# Fitting a minibinder to the edge of a hydrolase-like fold

How does a small protein grip a surface that mixes exposed backbone, hydrophobic side chains and charges? The backbone calls for hydrogen bonds in precise register, the hydrocarbon for a matching shape, and the charges for partners that can compete with water. That is the problem posed by our target, a KANL3/Tex30 alpha/beta hydrolase-like domain-containing protein from Mycobacteriales. All structures and binding effects here are inferred by computation, not observed in experiments.

The target sequence is: MSSVSEFDVSDDDGGASEDRVVGTLHRPDADPRAVVVLAHGAGANREATILVAVADELCARGLAVARIDLPYRQRRPKGPPSPSGAGRDRDGIRAATAHVGAVVDRDVPVFVGGHSYGGRQASMVAAESPGLVDGLILTSYPLHPPGKPDRLRTEHFPEIDCGVVVVHGASDPFATHDELVAALELVPGPTTLVEIAGVGHDLRPDRKPVAALTGDAVFAALF

The starting minibinder, 65 residues long, is: VDLSGLSPAAAALARQAIRRFEASDQPMYITRIRFEVKKGNTRASVTFTIDERGDVPIDVESSDR

Predicted structure:
């Protein structure tokens, strides 16, 4: 029987709560085949429907999955992150990854990812931290601001040498299909892009089989 | 469905997507799903289209870079 538990990485350090990361760990019945850390988008938290749906799916398929609240969410219950805090958010992803790896305590692949902003920060963690991340799971990667297709958020892609899964809604204003295909050419590692017609940035996991398709892509591409 | 021209990763995605669609009890409201796979010099595109009768025509394309 699978289980969930809560964690808080910096609750006993007596210091700066601004680097604290809080999460929910989904553990499968059997020994996990991988560890996954998923971060939320700019206006959300770890209870975002897309994070819960993907975590449930991957855990049902035998992965240990943590949904985290990024450090900025500890200071701001609502609203978007400050751009100046993104480095701390990436520190939080690394801290959560180390914590979950220690709890699972097995020599298994480590995947990081998330939705929108959280996925982008996870992709930067993979680029900045060679050897830490064995695969990326990115839902609705925010390739450029809506209406500004030349403002690409890909400067770190050449440093990503792990496998990458991107799940994308065809109506998403943050990227077109062709823009993502071209952008992923910059990634040295293998990439898999899943486009789902009829959905936009939120992917509507309540209406489309987004979690299942994500699971299919993860197991085909990252194992 | 003939998957013989695909890389192993693309074929695995296609097989899993097909099994998922065949196992569904719910009407599928997705009219199209595209998989774009890159590994080394190999590229593959797999497109699933669900028509109004519930049939899943599958277009598969591969290319080298």
């Amino acid at each position: 029987m699978s289980s969930v538990s809560e964690f808080d990485v910096s609750d006993d350090d007596g210091g700066a709560s601004e680097d604290r990361v809080v999460g929910t760990l989904h553990r499968p019945d059997a020994d996990p085949r991988a560890v996954v850390v998923l971060a939320h988008g700019a206006g959300a938290n770890r209870e975002a429907t897309i994070l819960v749906a993907v975590a449930d799916e991957l855990c049902a398929r035998g992965l240990a999955v943590a949904r985290i609240d990024l450090p900025y969410r500890q200071r701001r219950p609502k609203g978007p992150p400050s751009p100046s805090g993104a480095g701390r958010d990436r520190d939080g992803i690394r801290a959560a990854t180390a914590h979950v790896g220690a709890v699972v305590d097995r020599d298994v692949p480590v995947f990081v990812g998330g939705h929108s902003y959280g996925g982008r920060q996870a992709s930067m963690v993979a680029a900045e931290s060679p050897g830490l991340v064995d695969g990326l799971i990115l839902t609705s990667y925010p390739l450029h601001p809506p209406g500004k297709p030349d403002r690409l958020r890909t400067e770190h892609f050449p440093e990503i040498d792990c496998g990458v899964v991107v799940v994308h809604g065809a109506s998403d204003p943050f990227a077109t299909h062709d823009e993502l295909v071209a952008a992923l050419e910059l990634v040295p590692g293998p990439t898999t892009l899943v486009e789902i017609a009829g959905v936009g940035h939120d992917l509507r996991p309540d209406r489309k089989p987004v979690a299942a398709l994500t699971g299919d892509a993860v197991f085909a591409a990252l194992f | 469905v003939d998957l013989s021209g695909l890389s192993p990763a693309a074929a695995a995605l296609a097989r899993q997507a097909i099994r998922r669609f065949e196992a569904s009890d719910q009407p599928m409201y997705i009219t199209r799903i595209r998989f774009e796979v890159k590994k080394g010099n190999t590229r593959a595109s797999v497109t699933f289209t669900i028509d109004e009768r519930g049939d899943v025509p599958i277009d598969v394309e591969s290319s080298d870079r």

The binder's first strand pairs with the target's backbone at T191, L193, E195 and A197. Its helix lies against the target helix bearing A212, D216, A217 and A220, and a side chain from its second strand reaches target E185. We compare each mutant with the best design so far, which we call the parent sequence.

## Y to E at position 29

With Y to E at position 29, the binder is predicted to bind the target about as before. This loop residue hydrogen bonds through backbone with target K208, and glutamate keeps that bond while adding a salt bridge to target R207. An exposed ion pair competes with water, which may explain why it brings no clear gain. The parent sequence keeps Y29.

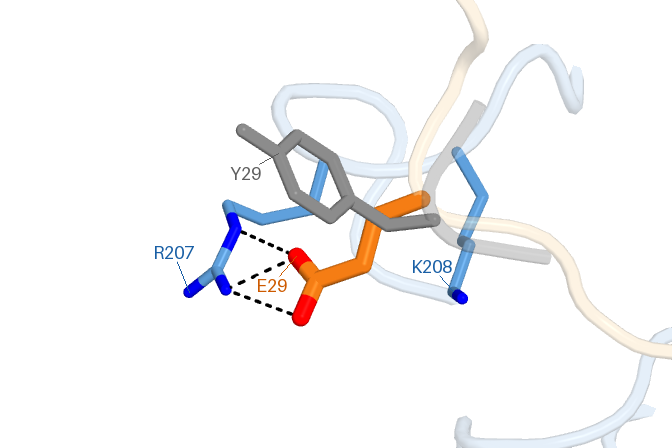
Y to E at position 29 is shown with the old side chain in gray, the new one in orange, and target R207 and K208 in blue. Each close-up shows one of several predicted models, with close polar atoms joined by dashes; some don't hold up in repeat predictions, and the text doesn't count them.

## R to E at position 20, M to E at 28, I to L at 33 and R to A at 34

Together, these replacements make predicted binding far weaker. In the parent sequence, helix residue R20 rests on target A212, and loop residue M28 has no lasting contact. On the first strand, I33 meets target L213, while R34 lies against target H177 and forms a salt bridge with E195.

Alanine cannot supply that bridge, but the mutant cannot be placed reliably on the target, so its contacts are unknown and we cannot single out a cause. None of these replacements is kept.

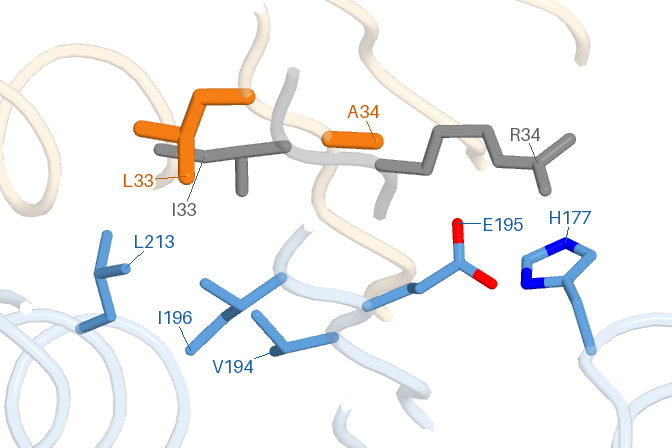
R to A at position 34 and I to L at 33 are overlaid on the parent sequence's pose, near target H177, E195, I196 and L213.

## R to E at position 20

Modelled binding with R to E at position 20 alone worsens. Arginine touches target A212, whereas the glutamate mutant's placement is uncertain. One plausible reading is that a negative charge is unwelcome near target D216. The loss is smaller than in the previous mutant, suggesting that its other replacements add a cost of their own. We keep the parent sequence.

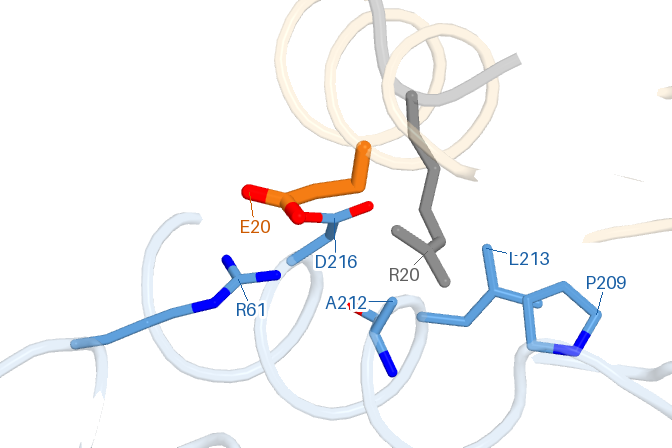
R to E at position 20 is overlaid on the parent sequence's pose, near target R61, A212, L213 and D216.

## L to F at position 13, I to L at 33, E to D at 36 and K to E at 38

With these replacements, the binder is expected to bind far less avidly. Its helix residue L13 originally covers target A217 and A220, and I33 touches target L213. Along the first strand, E36 hydrogen bonds to target H177, while K38 lies against target E185 and hydrogen bonds to the backbone of V187 and G189.

No dependable arrangement emerges for the mutant. Glutamate at 38 cannot donate lysine's hydrogen bonds and would put an acid beside an acid, so it is a suspect, though not an isolated one. The whole set is dropped.

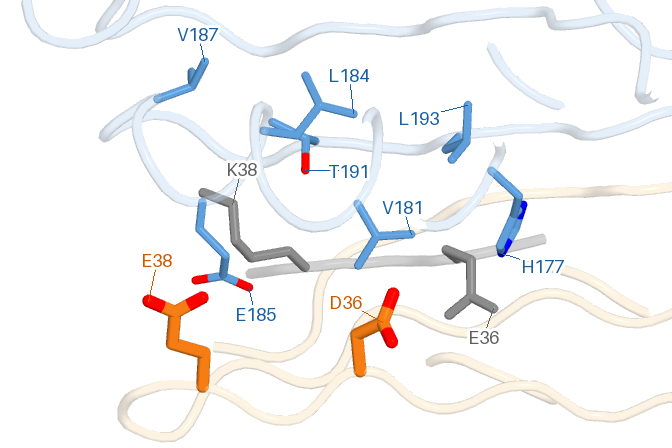
E to D at position 36 and K to E at 38 are overlaid on the parent sequence's pose, near target H177, V181, E185 and V187.

## R to K at position 43

Replacing R with K at position 43 makes computed binding far weaker. From the second strand, R43 forms a salt bridge with target E185; with lysine, the complex has no trustworthy geometry. Both side chains are positive, so arginine's longer reach and broad guanidinium group may matter, although that contact hardly explains so large a loss. R43 stays.

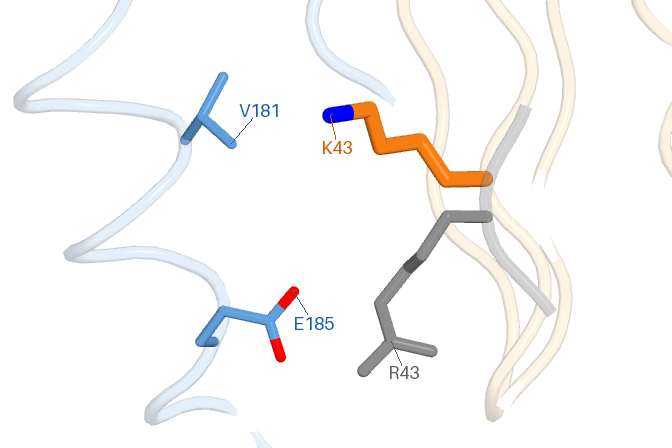
R to K at position 43 is overlaid on the parent sequence's pose, beside target V181 and E185.

## R to I at position 20, Y to E at 29, T to G at 31 and F to I at 35

Predicted binding with this combination improves greatly. Where R20 touches target A212, I20 settles against D216, A217 and A220. Binder E29 forms a salt bridge with target K208. On the first strand, G31 gives up threonine's glancing contact with target A197, and I35 meets target V194 as phenylalanine does.

Contacts also shift along the binder's helix. L13 leaves target A217 and A220, Q16 moves from target D216 to A220, and A23 and the adjoining S24 engage D216, the latter through a backbone hydrogen bond. Compact hydrophobic side chains may let the helices fit together better, but the credit belongs to the set. This mutant becomes the parent sequence.

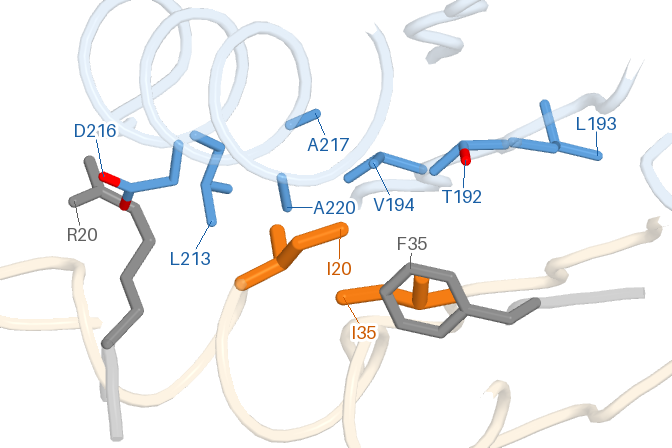
R to I at position 20 and F to I at 35 are shown near target V194, D216, A217 and A220, with the old binder overlaid on the new pose.

## A to V at position 23, Q to I at 26, R to N at 34 and R to F at 43

With these replacements, the binder is predicted to hold the target far less tightly. Helix position 23 still touches target D216, and loop position 26 still touches P209. However, binder N34 retains only backbone pairing with target E195, losing the salt bridge and the packing against H177 and E195. F43 lets go of target E185, and binder E36 loses its hold on H177.

Removing arginines that face acidic residues is a likely cause, though we cannot apportion the loss. The parent sequence stands.

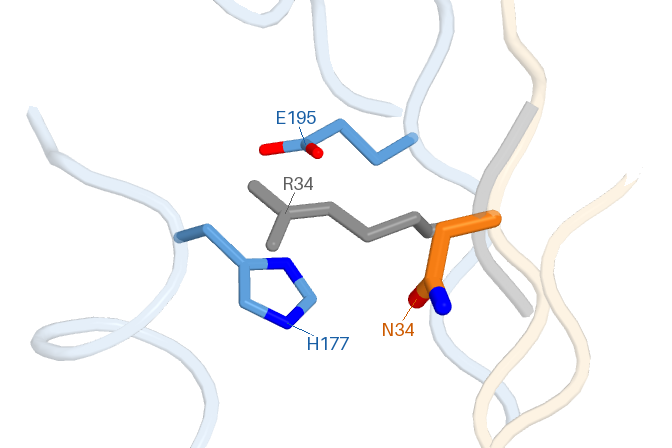
R to N at position 34 is shown with target H177 and E195.

## R to W at position 32

Replacing R with W at position 32 makes modelled binding weaker. Tryptophan preserves this strand residue's backbone bond to target A197 and adds packing against A170, E195 and A197. Meanwhile, binder R34 loses its packing against target E195. The bulky ring may disturb a useful neighbor, so added contact need not mean a better fit. We retain R32.

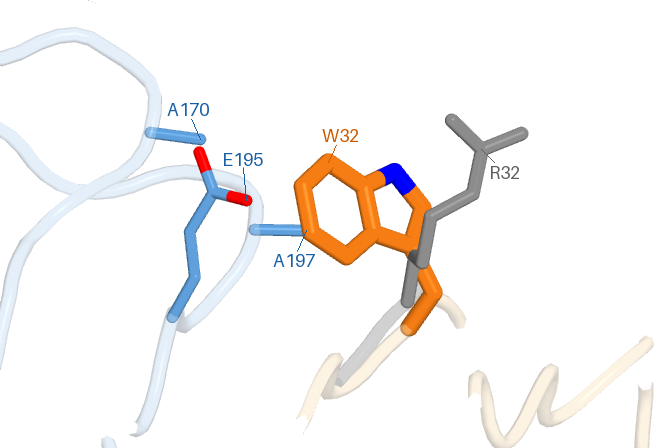
R to W at position 32 is shown with target A170, E195 and A197.

## R to Y at position 43

Computed binding with Y in place of R at position 43 worsens. Arginine both touches target E185 and pairs with its charge, while tyrosine finds no stable partner. A neutral ring appears to be a poor substitute for the guanidinium group, even with a hydroxyl to offer. The parent sequence is unchanged.

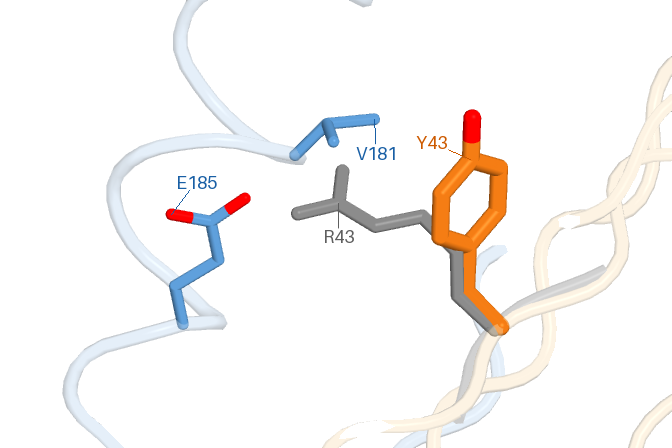
R to Y at position 43 is shown with target V181 and E185.

## A to R at position 23, I to V at 35, E to H at 36 and K to L at 38

With this set, the binder is expected to bind less avidly. Binder R23 still touches target D216 but brings its positive charge close to target R61. The shorter V35 only grazes target V194 and its neighbors. H36 keeps target V181 but loses H177, and L38 cannot make lysine's hydrogen bonds to the backbone of target V187 and G189.

Strand pairing survives at 36 and 38, which points to side-chain chemistry without telling us which replacement matters most. None is carried forward.

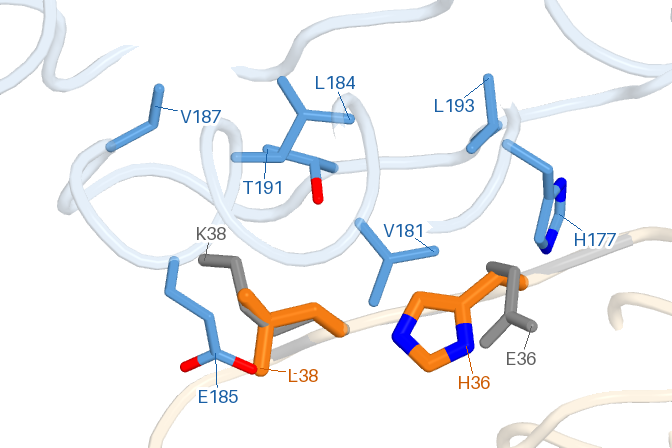
K to L at position 38 and E to H at 36 are shown with target H177, V181, E185, V187 and T191.

## I to W at position 35

Replacing I with W at position 35 makes predicted binding weaker. Isoleucine sits on target V194, and tryptophan extends further to T192, D216 and A217. But the binder's helix already uses that surface: I20 loses target A217, and A23 and S24 lose D216. The ring seems to crowd the helix away from its partner. I35 stays.

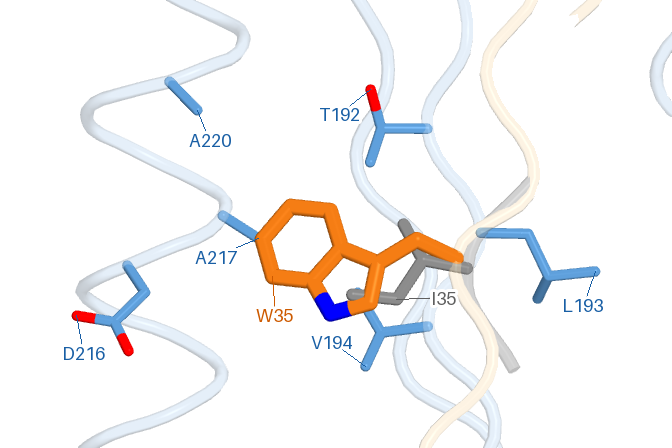
I to W at position 35 is shown with target T192, V194, D216 and A217.

## R to D at position 43

Modelled binding with R to D at position 43 worsens sharply. The salt bridge and packing with target E185 disappear, and aspartate makes no lasting contact in their place. It is short and may also repel the glutamate. Taken with lysine and tyrosine, this suggests that the position depends on both arginine's charge and its shape. We keep R43.

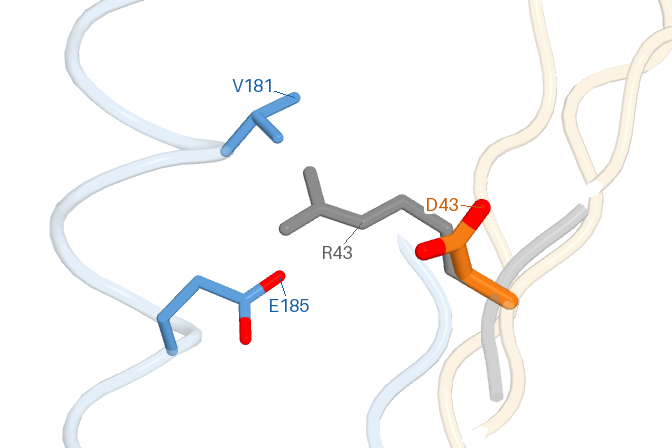
R to D at position 43 is shown with target V181 and E185.

## A to L at position 23, S to I at 24, E to Q at 36 and K to R at 38

With these replacements, the binder is predicted to grip the target less firmly. L23 stays against target D216, while I24 trades serine's hydrogen bond to D216 for contact with target L213. Q36 loses target H177. R38 keeps the bonds to the target loop and adds hydrogen bonds to L184 and T191, and binder Q16 gains a bond to the backbone of target A220.

These mixed gains and losses do not clearly explain the result. The parent sequence remains as it is.

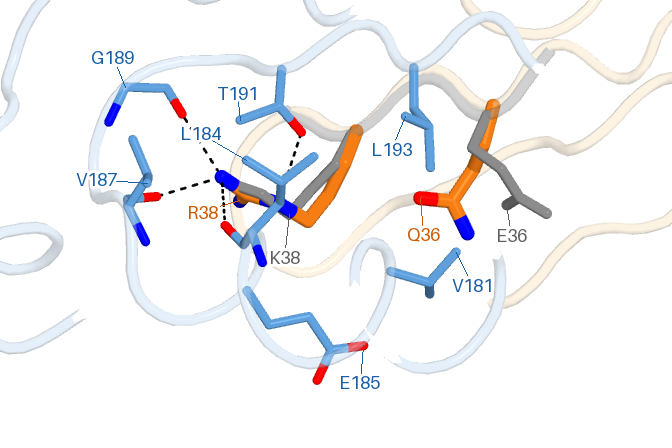
K to R at position 38 and E to Q at 36 are shown with target V181, L184, V187, G189 and T191.

## E to V at position 36

Replacing E with V at position 36 makes computed binding stronger. Valine gives up glutamate's hydrogen bond to target H177 and its packing against H177 and L193. It keeps the backbone pairing with L193 and the contact with target V181, which binder R43 now touches too.

Valine favors strand geometry, suits a hydrophobic neighbor and removes a negative charge near target E185, any of which might outweigh the lost bond. Losing H177 is therefore not enough to explain the earlier H36 and Q36 mutants. V36 joins the parent sequence.

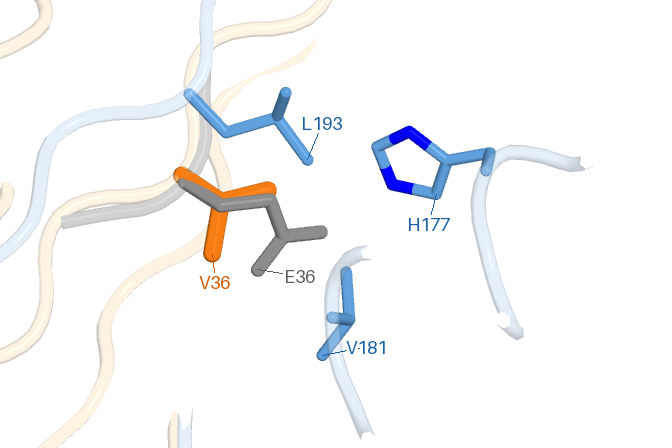
E to V at position 36 is shown with target H177, V181 and L193.

## I to P at position 30

Predicted binding with I to P at position 30 improves. Isoleucine in this loop merely brushes target K208, and proline has no persistent target contact. Elsewhere, binder Q16 gains a hydrogen bond to the backbone of target A220. The local contacts do not explain the gain, though proline may stiffen the loop in a useful shape. P30 is carried forward.

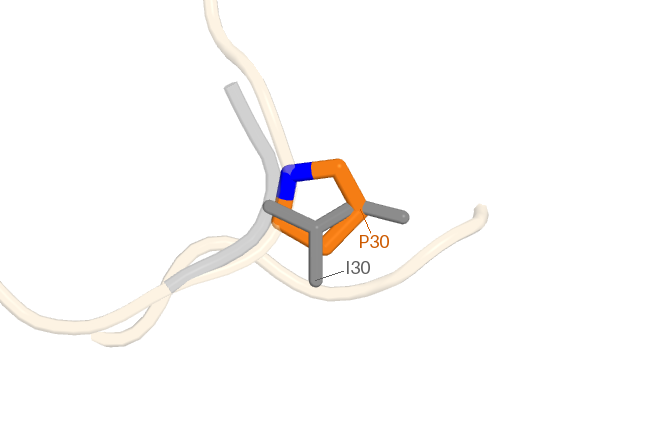
I to P at position 30 is shown, with no target residue close enough to be drawn.

## What this target wants from a binder

The best design in the series carries I20, E29, P30, G31, I35 and V36, and is predicted to bind far better than the start, with a confidently modelled interface.

Its sequence is: VDLSGLSPAAAALARQAIRIFEASDQPMEPGRIRIVVKKGNTRASVTFTIDERGDVPIDVESSDR

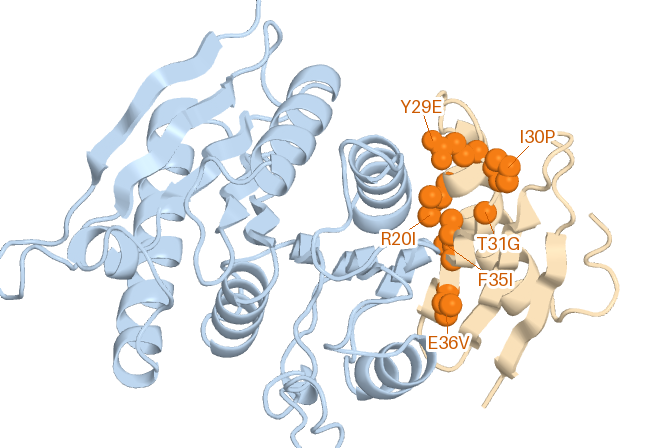
The whole final complex is shown with the target in pale blue, the binder in pale orange, and side chains that differ from the start as orange spheres.

The predictions favor a binder strand whose positions 32, 34, 36 and 38 pair with the backbone of target A197, E195, L193 and T191. Around it, they favor arginine at 43 for target E185, along with arginine at 34 for E195 and a hydrogen-bond donor such as lysine at 38 for the target loop. The evidence for 34 and 38 comes only from combined replacements.

Between these charges, compact hydrophobic side chains are preferred: isoleucine at 35 on target V194, valine at 36 on V181 and, as part of a combination, isoleucine at 20 against D216, A217 and A220. Binder Q16, A23 and S24 extend that helix contact, and proline suits loop position 30.

The predictions argue against an acid at 20, against lysine, tyrosine or aspartate at 43, and against tryptophan at 32 or 35, where a larger side chain gains contacts at its neighbors' expense.